# Editing a nanobody against a cupin domain-containing protein

The target is a cupin domain-containing protein: MHRIHIERAISAERQTELGIKRWPVWEKEVSTFPWTYDCSETCWLIEGEVIVTPNGGKPVTMYAGDLATFPAGMSCTWQITAPLRKHFQFG

The starting nanobody, numbered sequentially along its chain: QLQLVESGGGLVQAGGSLRLSCTASGSYDGIGWFRQGPGKEREFVAYIIVSSGSQYYADSVKGRFTISRDNAKNTLYLQMNSLKSEDTAVYYCAAFAEVNGRYRMVWGKGTRVTVSS

All structures and binding outcomes here are computed rather than measured.

## 1. R102I+Y103G

In the binder's CDR3 loop, R102 touches target P34 and hydrogen-bonds to target W35, T36 and C76. Binder Y103 contacts target K28 and the F33–T36 strand. Might R102I+Y103G be expected to bind more poorly?

Prediction: No; binding should be similar, and the starting design remains the template. I102 lies against target P34, W35 and T36, while G103 keeps the backbone hydrogen bonds to that strand. Isoleucine's packing may offset the lost ring, but the edits' effects cannot be separated.

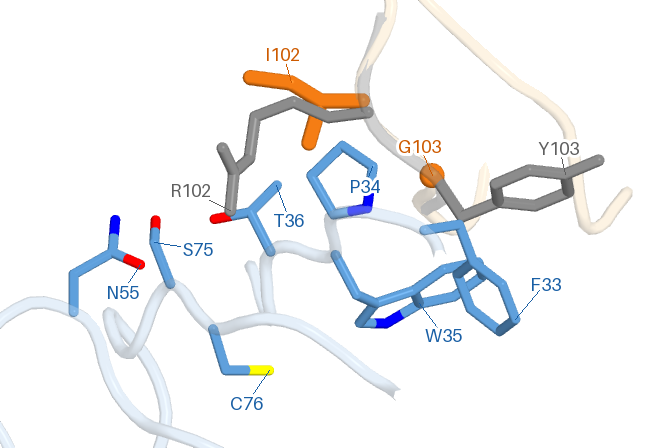
R102I+Y103G near target F33–T36, with old side chains gray, new ones orange and target residues blue. Only one of the repeated predictions is pictured each time, with dashes for its possible hydrogen bonds; the text goes by what most predictions agree on, which may be fewer bonds.

## 2. Y103V

Binder Y103 rests against target F33 and W35 and hydrogen-bonds to target K28. Does modelled binding survive Y103V intact?

Prediction: No, it weakens. No reliable pose emerges. Valine probably covers these aromatic residues poorly, without the flexibility of glycine or any help from I102.

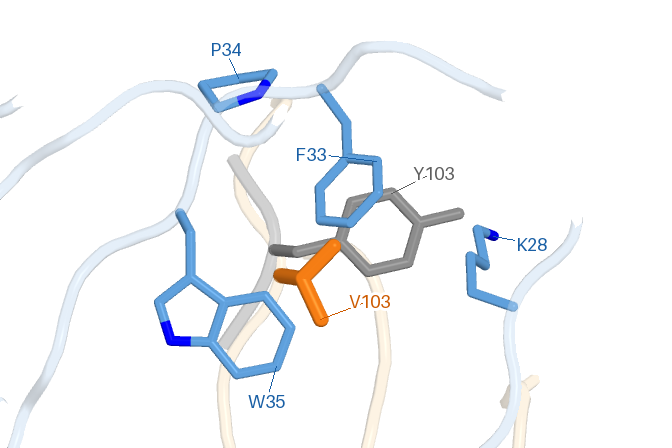
Y103V beside target K28, F33, P34 and W35.

## 3. R104L

Binder R104 lies against target T36 and forms a salt bridge with target D38. What happens to binding with R104L?

Prediction: Binding decreases. The binder's placement becomes uncertain. Leucine offers hydrophobic bulk but no charge to pair with the aspartate, a likely cause.

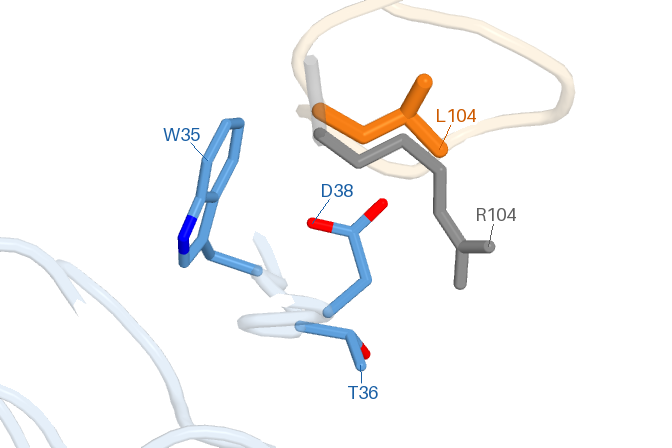
R104L beside target W35, T36 and D38.

## 4. Y103V+R104K

Together, binder Y103 and R104 span the target surface from K28 and F33 to D38. Is Y103V+R104K better than the template, worse, or tied?

Prediction: Worse. The complex has no dependable geometry. Y103V is already harmful alone, so this design cannot show whether lysine substitutes for arginine.

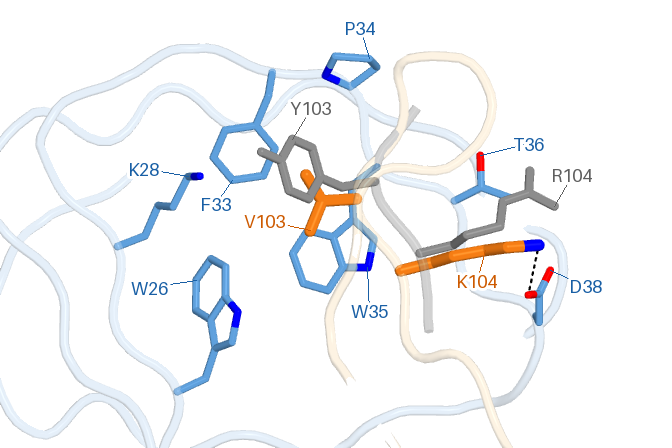
Y103V+R104K near target K28, F33, W35, T36 and D38.

## 5. Y103A

Binder Y103 pairs its backbone with target P34 and T36 and sets its ring against target F33 and W35. Does Y103A reduce predicted affinity?

Prediction: Yes, it reduces it. No clear binding mode emerges, probably because a methyl group cannot replace the ring. The tie in design 1 may therefore depend on I102 or on glycine itself.

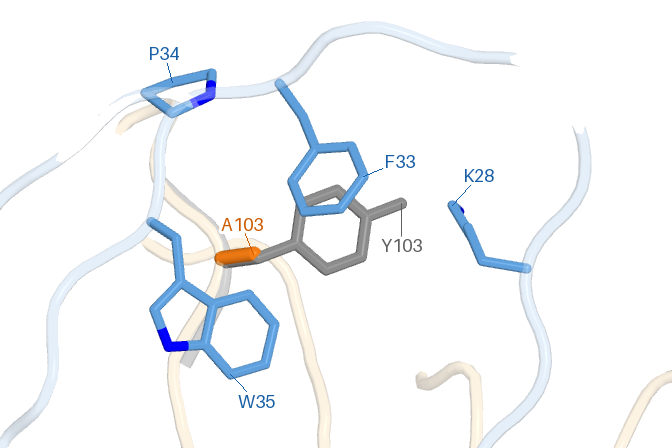
Y103A beside target K28, F33, P34 and W35.

## 6. E98F

Binder E98, in CDR3, makes no lasting contact with the target. Might E98F be expected to bind more poorly?

Prediction: No; it should bind better, and this design becomes the template. F98 packs against target F33, while binder Y103 settles against target W26 and moves its hydrogen bond there from target K28. Trading a charge for a ring plausibly extends the aromatic cluster across the interface.

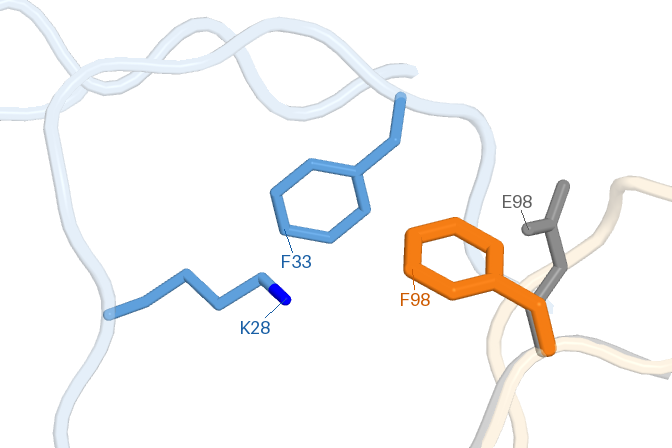
E98F beside target K28 and F33.

## 7. V50S

Binder V50, in CDR2, has no steady partner on the target. Does modelled binding survive V50S intact?

Prediction: No, it weakens greatly. Serine finds no partner either, yet binder F98 loses target F33 and binder Y103 loses target W26. The effect looks indirect: valine may support the shape of the binding loops.

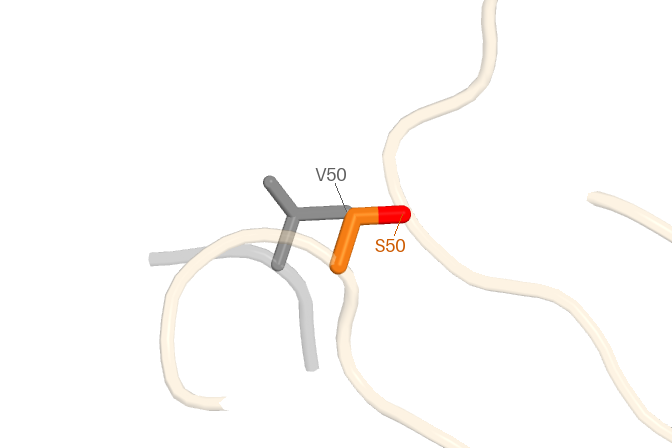
V50S, with no target residue close enough to draw.

## 8. F98L+R102F

Binder F98 touches target F33; binder R102 touches target P34 and hydrogen-bonds to target T36. What happens to binding with F98L+R102F?

Prediction: Binding decreases sharply. L98 loses steady contact, and F102 covers target P34, W35 and T36 without the hydrogen bond. Binder Y47 leaves target P24 and F88, and binder I49 leaves target V25. Losing the ring at 98 may contribute, but neither edit is isolated.

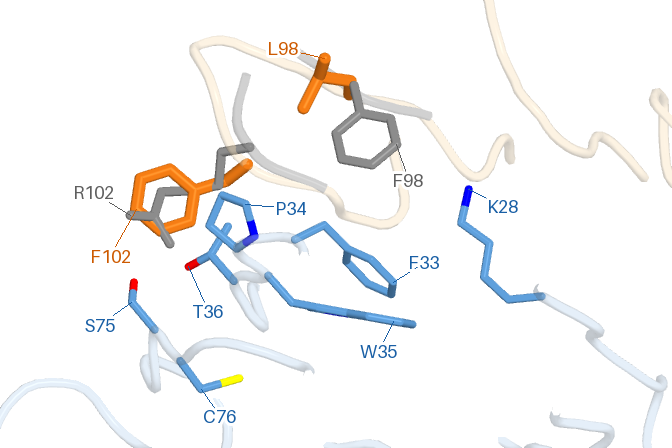
F98L+R102F near target K28 and F33–T36.

## 9. R104N

Binder R104 still reaches across target T36 to D38 in the adjoining target loop. Is R104N better than the template, worse, or tied?

Prediction: Far worse. The binder cannot be placed with confidence. Asparagine is polar but short and neutral, suggesting that polarity cannot replace arginine's reach and charge.

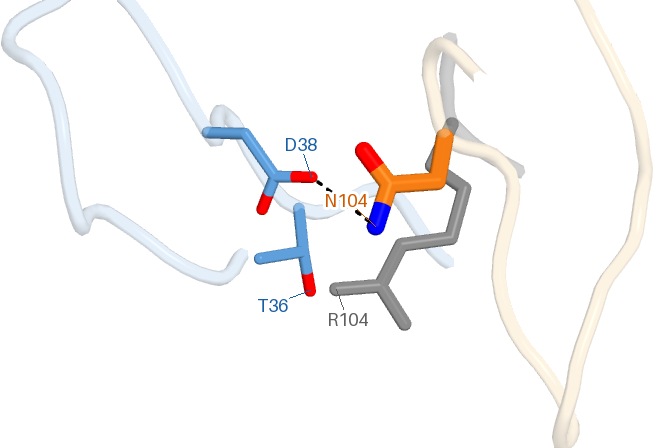
R104N beside target T36 and D38.

## 10. Y56F+R104S

Binder Y56, at the edge of CDR2, rests on target P24 and V25, while binder R104 pairs with target D38. Does Y56F+R104S reduce predicted affinity?

Prediction: Yes, it reduces it greatly. No trustworthy pose remains. Losing the salt bridge would fit designs 3 and 9, though removing the tyrosine hydroxyl may also matter.

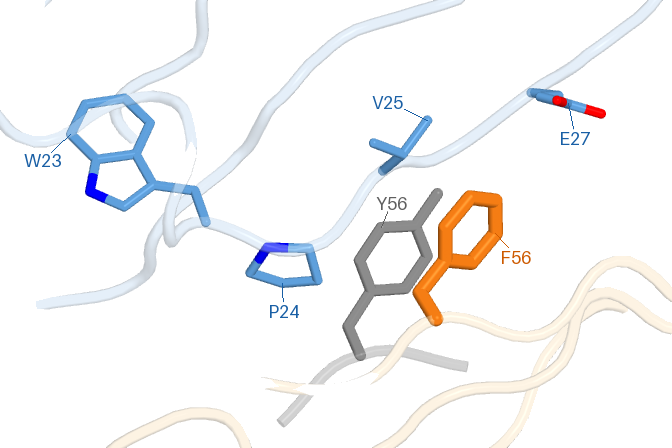
The Y56F edit beside target W23, P24, V25 and E27.

## 11. S52P+Y56W

Binder S52, in CDR2, only grazes target E27, and binder Y56 covers target P24 and V25. Might S52P+Y56W be expected to bind more poorly?

Prediction: Yes, poorer binding is expected. P52 stays marginal, W56 adds target W23, and binder Y103 gains target K28. However, binder D29 loses its salt bridge to that lysine, and binder I49 loses target V25 and E27. Either the larger ring or the rigid proline could shift the fit.

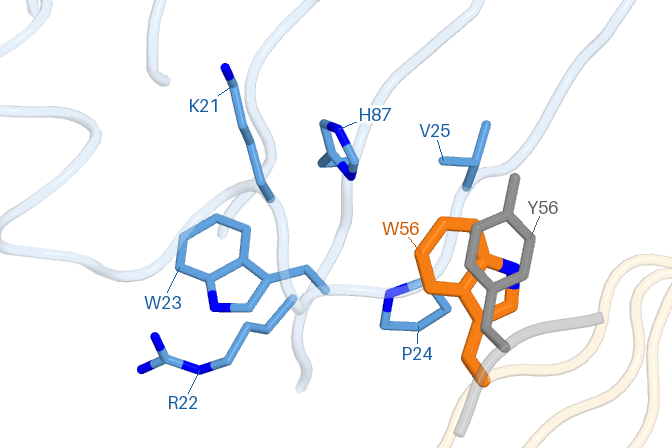
The Y56W edit beside target W23, P24 and V25.

## 12. Q55T

Binder Q55, next to Y56, does not consistently touch the target. Does modelled binding survive Q55T intact?

Prediction: No, it weakens greatly. T55 also lacks a partner, but binder F98 leaves target F33, and binder Y103 switches from target W26 back to K28. Local contacts do not explain this result.

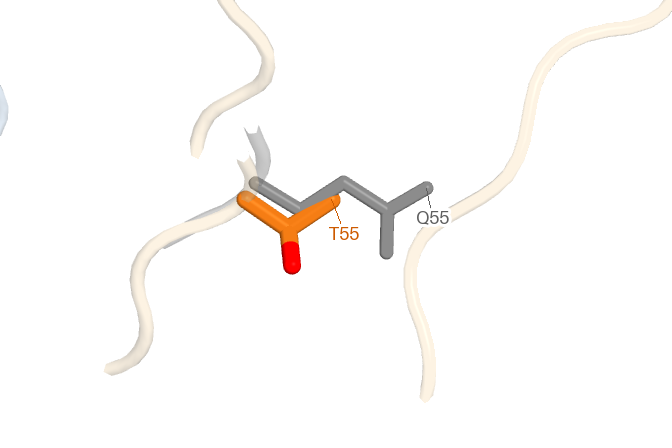
Q55T, with no target residue near enough to show.

## 13. M105A

Binder M105, late in CDR3, touches target F90, as do binder F34, F96 and W107. What happens to binding with M105A?

Prediction: Binding increases greatly, and M105A joins E98F in the template. A105 still touches target F90, and binder F98 gains contact with target K28. The smaller side chain may relieve crowding among the surrounding rings.

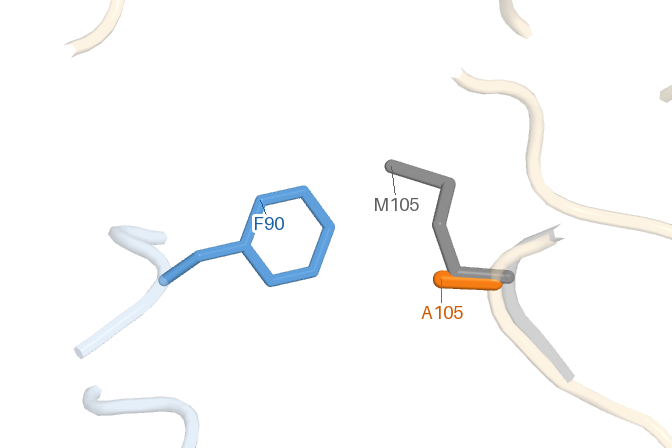
M105A beside target F90.

## 14. A97G+R102V

Binder A97, in CDR3, has no persistent target contact; binder R102 meets target P34 and hydrogen-bonds to target T36. Is A97G+R102V better than the template, worse, or tied?

Prediction: Better, and both edits enter the template. G97 remains without a partner, V102 rests on target P34 and W35, and packing against target K28 passes from binder F98 to Y103. Valine may suit this nonpolar patch, or glycine may let the loop adjust; neither can be credited alone.

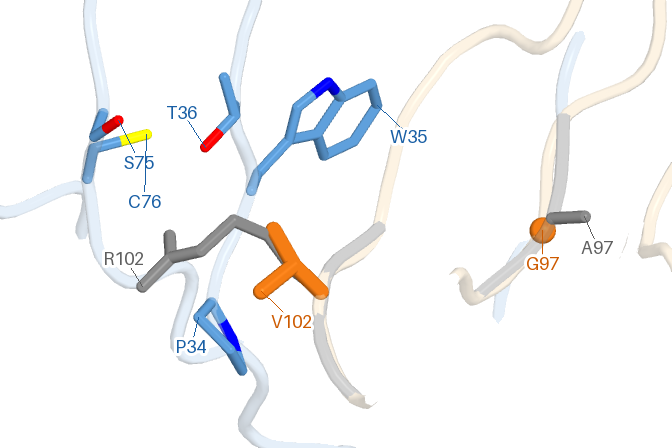
A97G+R102V near target P34, W35 and T36.

## 15. Y103L

Binder Y103 now nestles among target W26, K28, F33 and W35, hydrogen-bonding to the first. Does Y103L reduce predicted affinity?

Prediction: Yes, it reduces it. Leucine keeps the backbone pairing and the aromatic neighbours but loses the hydrogen bond to target W26 and contact with target K28. Hydrophobic bulk seems to do only part of tyrosine's job.

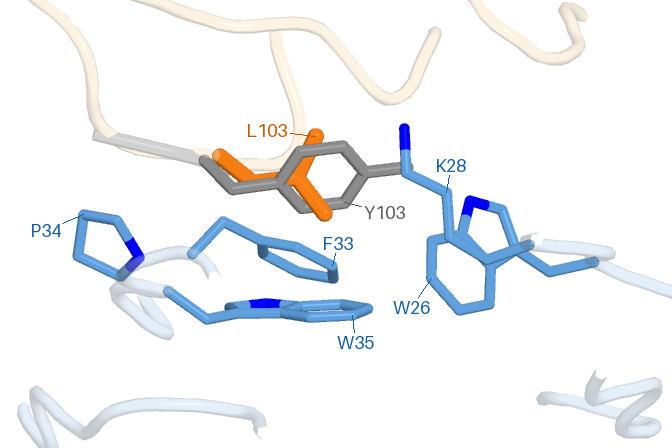
Y103L among target W26, K28, F33 and W35.

## 16. Y103I

Binder Y103 fills the same pocket while its backbone pairs with target P34 and T36. Might Y103I be expected to bind more poorly?

Prediction: Yes, far poorer binding is expected. No convincing pose is found. Isoleucine, like valine, branches next to the backbone and may fit here less well than leucine.

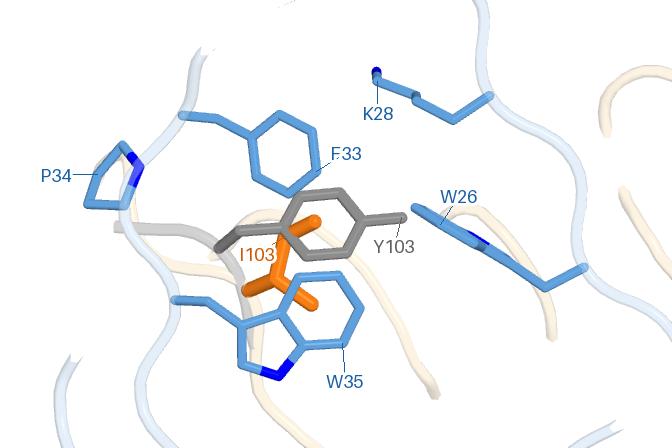
Y103I among target W26, K28, F33 and W35.

## What this target wants from a binder

Design 14 is the best overall, carrying A97G+E98F+R102V+M105A, and is predicted to bind far better than the start: QLQLVESGGGLVQAGGSLRLSCTASGSYDGIGWFRQGPGKEREFVAYIIVSSGSQYYADSVKGRFTISRDNAKNTLYLQMNSLKSEDTAVYYCAAFGFVNGVYRAVWGKGTRVTVSS

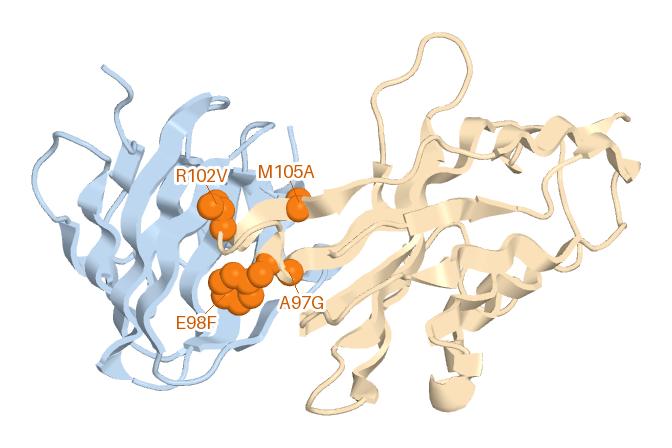
The final complex, with the target pale blue, the binder pale orange and side chains that differ from the start as orange spheres.

The predictions favor broad aromatic packing with a few polar anchors. Binder F96 meets target W26, W35, F88 and F90, while binder F44, Y47, I49 and Y56 cover the patch around target P24 and V25. Binder D29 pairs with target K28.

Among the edited positions, they favor tyrosine at 103 for the aromatic pocket, arginine at 104 for target D38, phenylalanine at 98 against target F33, and a small residue at 105 beside target F90. Valine at 102 and glycine at 97 are favored as a pair.

They disfavor aliphatic replacements at 103, neutral residues at 104, and S52P+Y56W. They also favor keeping binder V50 and Q55, where edits are costly even without steady target contact.